The target is Si:dkey-241l7.4.

Target sequence: MMFLLRSLLLLSIVFSMEGADEERLRCERGWSGSGSRCFRFFSRSVNWVTAERNCQSLGGNLASVHDQVENDFLLSLVPGSTRCWIGGHDGEQDGQWLWSDGSVYGYTNWCSGEPSGGSEHCLEINWTSNRCWNDQRCSTRMGYLCAKRRVPC

Starting minibinder sequence: EEEEEEDEEETEEEREERRERRRKASQHLYRFFLKIVKEAKENGDDDPDLEEFPDFSYEEFKKPYYRAVRNR

The predicted pose of the binder on its target:
């Protein structure tokens, strides 16, 4: 008896508690939460275009990075010295970096001397022992990080 | 008054700039995607995942892209 009413109350609470309770907005199995987003590393080596398409098929994009906390969190998901695609690119206009998810490009963590330019228009993280950013040829195959928003339970 | 509830601190000009930025990002990504696929095919890259692109129009490309960014 009380369980049916409890279920309706829980639905009501979830509706009214948007974004305030991490337990009400959570990540799917296999995804790790930070802030308002969920992230997942995929070890299958693919080119940048395929990585972005794969993330989109899962309801997300290649990850964008907006501060040092997010940068460190993403690196915690990437094994050791494994290279990893994220969502940055400048292929439409050289030097004008954009995130594939349309978020504001502001925070950066480029390795010294990067981006190098030329034919390298896609962004990888975990470059060198400093685990910083590098621009790379988009045809290069490596693992990748997807991001998407948390979903209601 | 105004009926925007998302970001009460964000001005209408700032919100329009954000939406325009998203729209431009989608267009840039689509055109860049087409360039990458075309170059891969011309260079003899036989990645089968790229052979079906860009069979989709921009309208079909947009559907999964906007679903993903709306979840932000």

All structures and outcomes here are computed predictions, not experimental measurements.

## Variant 1: Leu29 and Lys35

With alanine in place of the binder's Leu29 and glycine in place of Lys35, much predicted affinity is lost. Leu29, on helix 2, rests against target Trp48, Glu52 and Ser100, while Lys35 only grazes the target. The variant cannot be placed reliably, so its contacts are unknown. Lost hydrophobic packing and a helix loosened by glycine are both plausible causes. Neither substitution is kept.

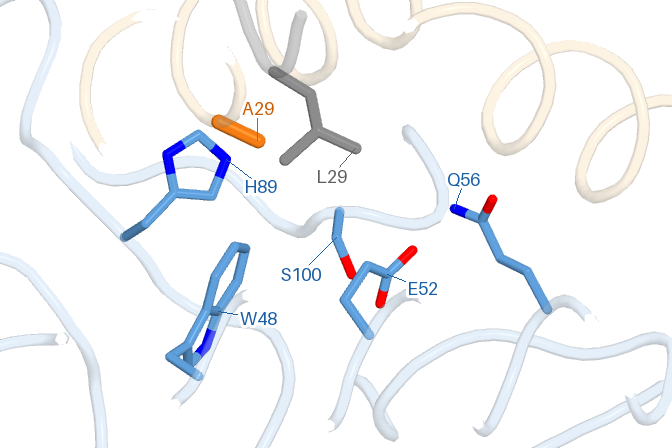
Alanine (orange) in place of Leu29 (gray), with target Trp48, Glu52, Gln56, His89 and Ser100 (blue). Dashes in these pictures mark polar contacts in a single prediction; a bond that most other predictions lack is treated as absent in the text.

## Variant 2: Asn71

Computationally, the binder carrying phenylalanine in place of Asn71 binds comparably to the starting design. Neither side chain holds a lasting target contact from this helix 4 position, so the ring apparently has nothing to settle against. Asn71 stays.

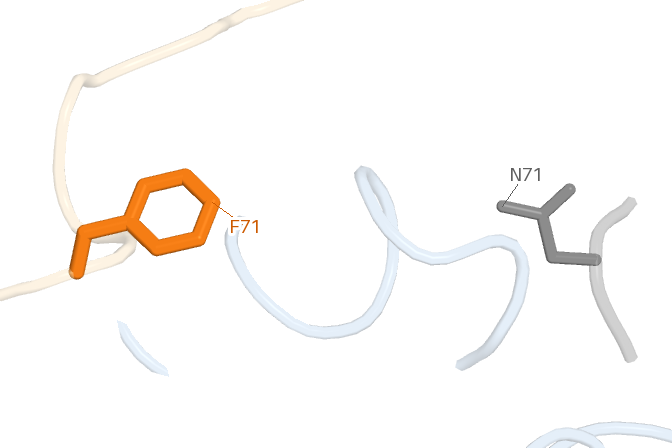
Phenylalanine in place of Asn71, with the old binder overlaid on the new pose and no target residue close enough to draw.

## Variant 3: Asp49 and Arg72

Glutamine in place of Asp49 and tyrosine in place of Arg72, versus the starting design: equivalent predicted binding. On helix 3, Gln49 trades aspartate's contact with target Thr50 for Val46, Asn47 and Arg141, and hydrogen-bonds to Asn47. Position 72 stays unengaged. The new polar contacts may only repay the cost of shedding water, and neither substitution is kept.

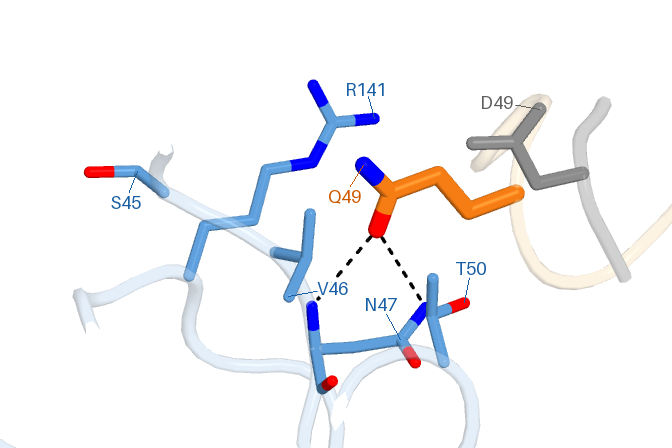
Glutamine in place of Asp49, old binder overlaid, with target Val46, Asn47, Thr50 and Arg141.

## Variant 4: His28

In this binder, alanine in place of His28 boosts predicted binding. On helix 2, histidine lies against target Glu92 and Leu98, whereas alanine reaches only Glu92. Binder Arg21 also gains a hydrogen bond to the backbone of target Gly102. Alanine favors helices, and its small size may let this one seat more comfortably. This becomes the best design so far.

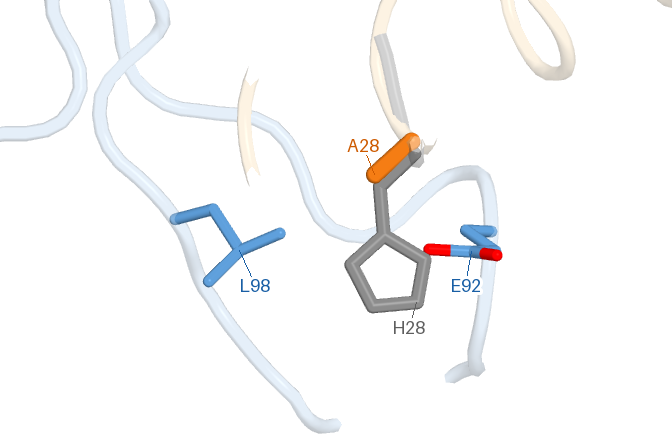
Alanine in place of His28, with target Glu92 and Leu98.

## Variant 5: Arg22 and Tyr65

Carrying tyrosine in place of Arg22 and tryptophan in place of Tyr65, the binder is predicted to be stronger than the best design so far. Tyr22, on helix 2, rests on target Gly102, which arginine only brushes. Trp65, on helix 4, preserves the hydrogen bond to the backbone of target Ser100 and adds packing against Gln56 and Asp101. Either ring could help by covering more surface, and both carry forward.

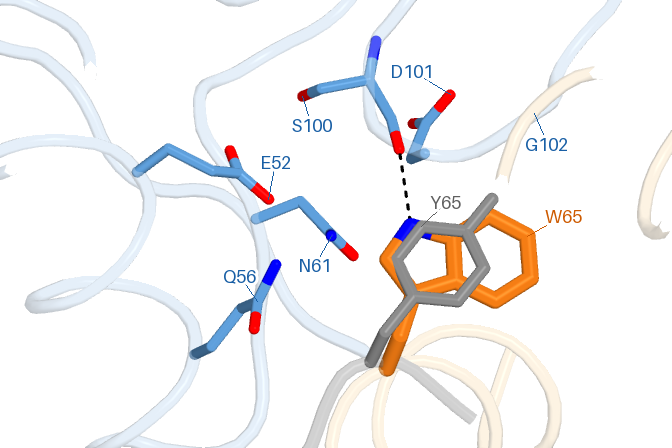
Tryptophan in place of Tyr65, with target Gln56, Ser100, Asp101 and neighbors.

## Variant 6: Pro54

Glutamate in place of Pro54 renders the binder neither more nor less potent in predicted binding. This helix 3 position gives up its contact with target Arg53, while the backbone of binder Phe61 gains a hydrogen bond to that arginine, perhaps compensating. The proline looks dispensable, but the substitution is not kept.

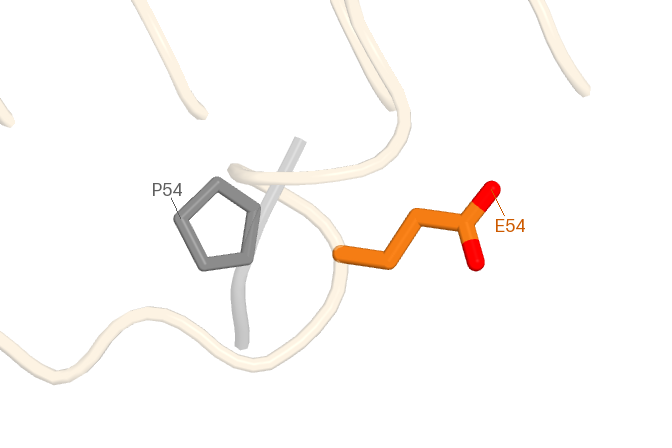
Glutamate in place of Pro54, old binder overlaid, with no target residue close enough to draw.

## Variant 7: Phe53 and Asn71

With tyrosine in place of Phe53 and glycine in place of Asn71, predicted affinity is neither gained nor lost. On helix 3, Tyr53 still lies against target Arg53 but leaves Val49. Gly71 largely releases target Arg149, whose hydrogen bond passes to the backbone of binder Val69. The retained ring and replacement bond may explain the tie. Neither substitution is adopted.

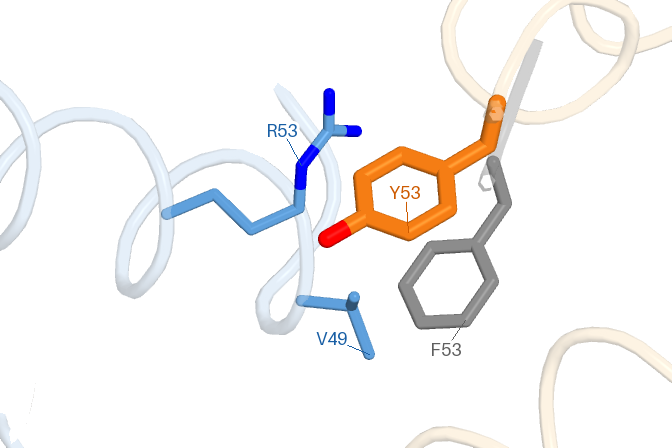
Tyrosine in place of Phe53, with target Val49 and Arg53.

## Variant 8: Arg21 and Phe53

Computationally, the binder carrying tryptophan in place of Arg21 and valine in place of Phe53 binds less favorably than the best design so far. On helix 2, Trp21 still touches target Val104 and hydrogen-bonds to Gly102, though it no longer packs against that glycine. Val53 loses target Arg53 and only skims Val49. Valine is probably too short to replace the ring, but either substitution could contribute, and both are dropped.

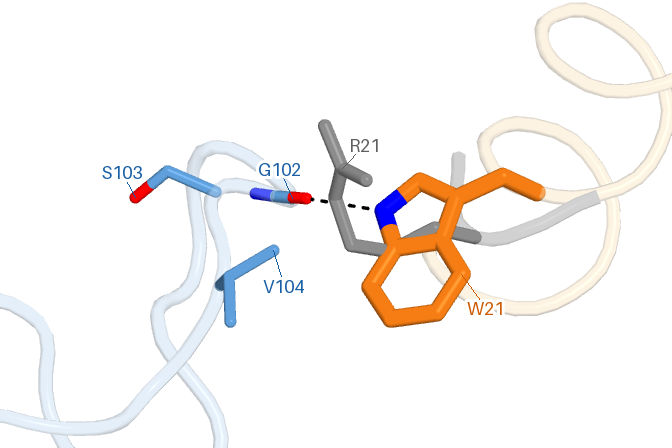
Tryptophan in place of Arg21, with target Gly102, Ser103 and Val104.

## Variant 9: Ile36 and Asp47

Tryptophan in place of Ile36 and glutamine in place of Asp47, versus the best design so far: far weaker predicted binding. On helix 2, Trp36 spreads beyond target Val49 onto Asn47 and Ser139. In the binder's loop, neutral Gln47 loses aspartate's salt bridge to target Arg141 and hydrogen bond to Asn47. The binder shifts, and its Leu29 leaves target Ser100. Crowding, the missing charged anchor or both may be responsible. Neither substitution is kept.

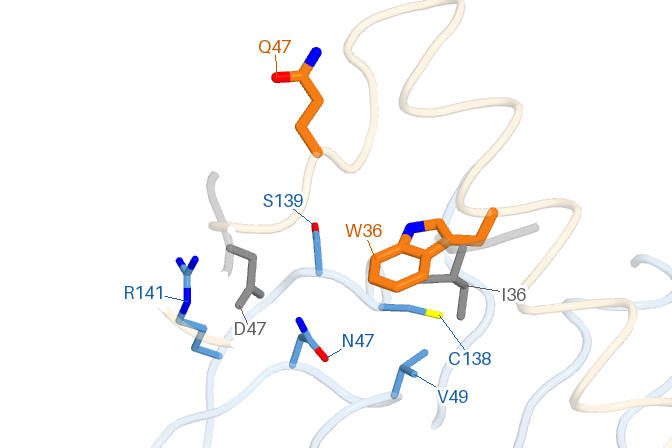
Tryptophan in place of Ile36 and glutamine in place of Asp47, with target Asn47, Val49, Cys138, Ser139 and Arg141.

## Variant 10: Phe32 and Pro54

In this binder, leucine in place of Phe32 together with lysine in place of Pro54 boosts predicted binding. On helix 2, Leu32 retains target Trp48 and His89 but gives up Gly91, His121, Cys122 and Cys138. Position 54 leaves target Arg53, which binder Pro64 now meets. Leucine may fit with less strain than the rigid ring, though the contacts alone do not explain the gain or assign the credit. Both substitutions carry forward.

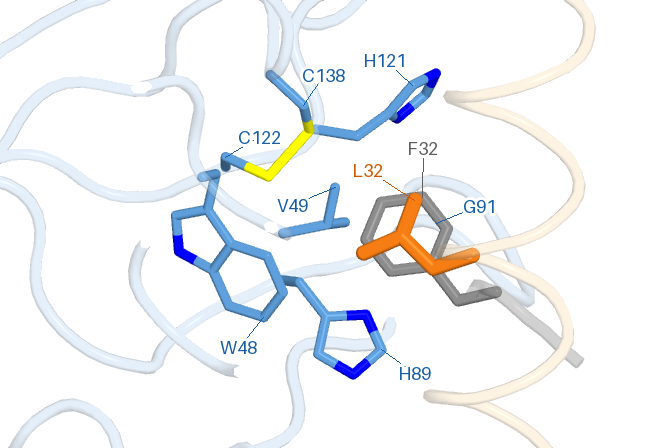
Leucine in place of Phe32, with target Trp48, His89, His121, Cys138 and neighbors.

## Variant 11: Glu6

Carrying asparagine in place of Glu6, the binder is expected to bind no differently from the best design so far. This helix 1 position has no persistent target contact with either side chain, which probably makes its charge unimportant. Binder Asn71 stops packing against target Arg149 at no evident cost. Glu6 stays.

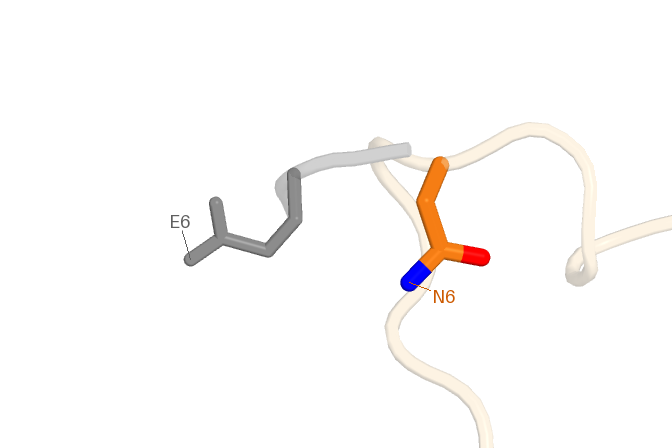
Asparagine in place of Glu6, old binder overlaid, with no target residue close enough to draw.

## Variant 12: Glu4 and Ile36

Aspartate in place of Glu4 and valine in place of Ile36 render the binder more potent in predicted binding. Position 4, on helix 1, stays out of the interface. Val36 keeps target Val49 and releases Cys138, while binder Leu32 gains contact with Val49. Trimming the side chain may let helix 2 nestle around that target valine, although the substitutions are not tested separately. Both carry forward.

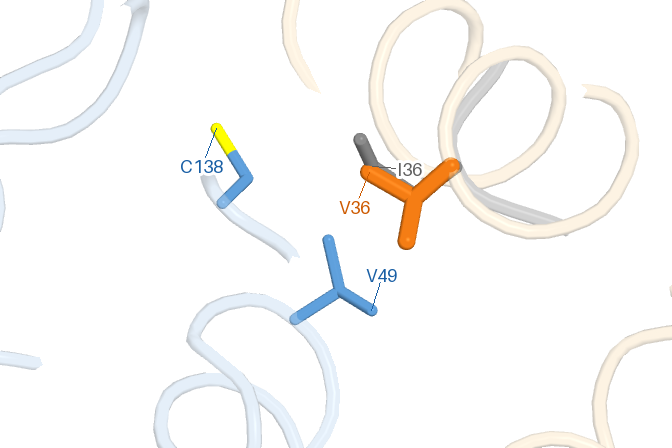
Valine in place of Ile36, with target Val49 and Cys138.

## Variant 13: Glu60 and Ala68

With serine in place of Glu60 and tyrosine in place of Ala68, predicted affinity is lost. Both sit on helix 4. Tyr68 extends from target Gly60 to Gly59 and Lys148, but position 60 loses its backbone hydrogen bond to target Arg53. Binder Pro64 and Val69 also part from target Arg53 and Asp101, respectively. The larger ring may prop the helix away, or serine may destabilize it. Both are dropped.

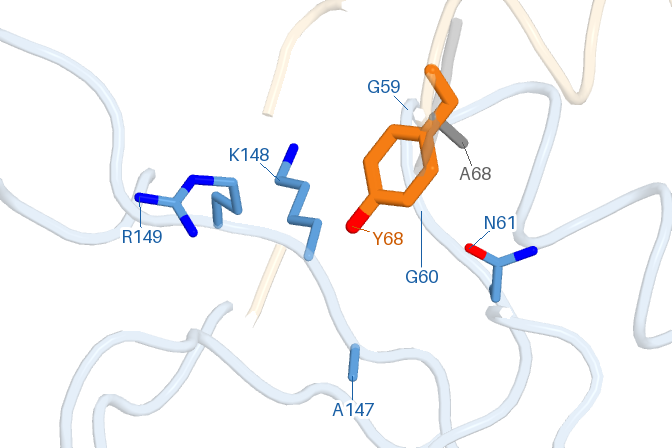
Tyrosine in place of Ala68, with target Gly59, Gly60, Lys148 and neighbors.

## Variant 14: Glu52 and Phe61

Computationally, the binder carrying glutamine in place of Glu52 and histidine in place of Phe61 binds comparably to the best design so far. On helix 3, Gln52 turns a glancing contact with target Arg53 into packing and a hydrogen bond. On helix 4, position 61 loses its backbone hydrogen bond to the same arginine. These changes may cancel, and neither substitution is kept.

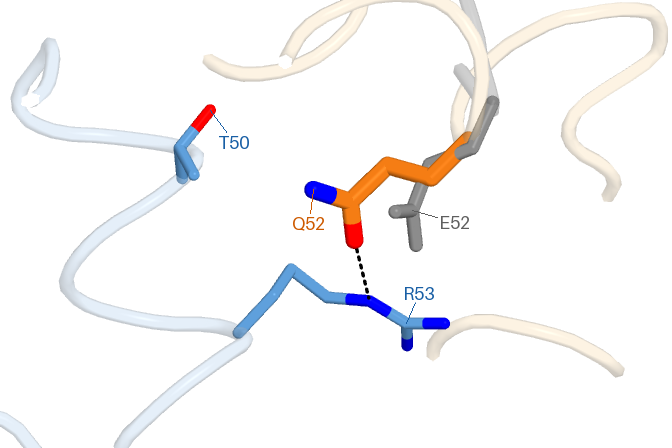
Glutamine in place of the binder's Glu52, with target Thr50 and Arg53.

## Variant 15: Arg21 and Phe33

Phenylalanine in place of Arg21 and isoleucine in place of Phe33, versus the best design so far: much weaker predicted binding. Phe21 still touches target Gly102, but its ring cannot donate the hydrogen bond, and it loses Val104. Further along helix 2, Ile33 keeps target Val49 but no longer reaches Glu52 or Arg53. Either loss could account for the decline, and both substitutions are dropped.

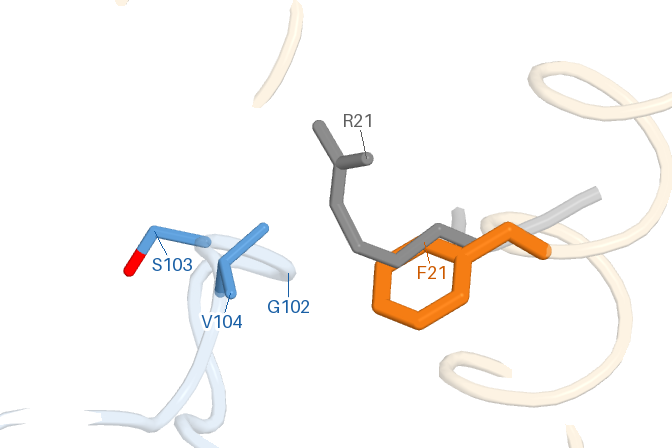
Phenylalanine in place of Arg21, with target Gly102, Ser103 and Val104.

## Variant 16: Lys35 and Val69

In this binder, valine in place of Lys35 together with phenylalanine in place of Val69 sharply reduces predicted binding. Position 35 loses its faint contact with target Gly91 and His121, and position 69, on helix 4, leaves target Asp101. Binder Phe33 also pulls away from target Glu52 and Arg53. Valine, like glycine earlier, suits a helix less well than lysine, and the ring may not fit at 69. Neither explanation is isolated, and neither substitution is kept.

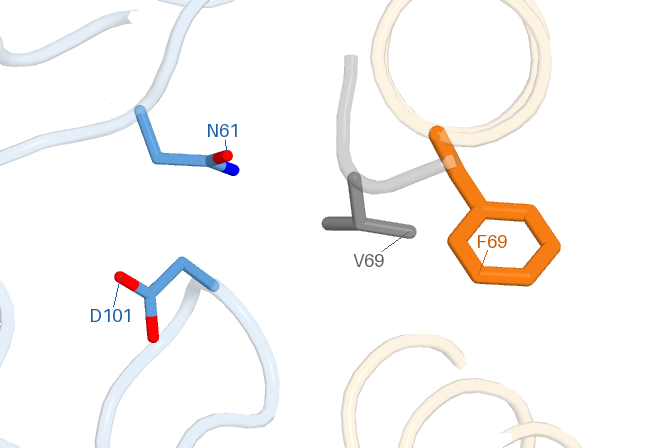
Phenylalanine in place of Val69, with target Asn61 and Asp101.

## The resulting design

Variant 12 is the best overall and is predicted to bind far better than the start. It carries Asp4, Tyr22, Ala28, Leu32, Val36, Lys54 and Trp65.

Final sequence: EEEDEEDEEETEEEREERRERYRKASQALYRLFLKVVKEAKENGDDDPDLEEFKDFSYEEFKKPWYRAVRNR

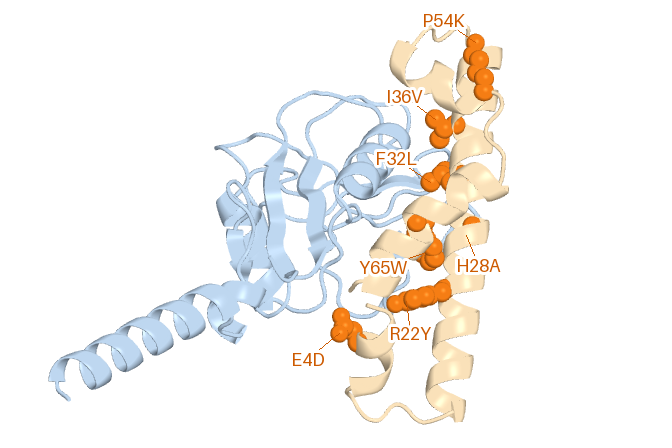
The whole final complex, with the target pale blue, the binder pale orange and side chains that differ from the start as orange spheres.

## What this target wants

The predictions favor a hydrophobic face on binder helix 2, with Leu29, Leu32, Phe33 and Val36 covering the patch around target Trp48 and Val49. More bulk is not necessarily better: alanine is preferred to histidine at 28, and leucine at 32 and valine at 36 each belong to an improved pair. Conversely, pairs that shrink Leu29 or remove the ring at 33 or 53 fare worse, suggesting that aromatic side chains are useful for spanning target Val49 and Arg53.

Around this core, the favored design pairs binder Asp47 with target Asn47 and Arg141, binder Arg31 with target Glu92, and a hydrogen-bond donor at 21 with the backbone of target Gly102. Binder Tyr22 and Trp65 add aromatic cover near target Ser100 to Gly102, while compact Ala68 and Val69 appear to let helix 4 lie close.

The predictions argue against large rings at binder positions 36, 68 and 69, poor helix formers at 35, and losing the negative charge at 47 or the donor at 21, although each caution rests on paired substitutions. Positions 6, 49, 54, 71 and 72 tolerate the changes tried. Overall, they favor a closely fitted hydrophobic core with its polar anchors intact.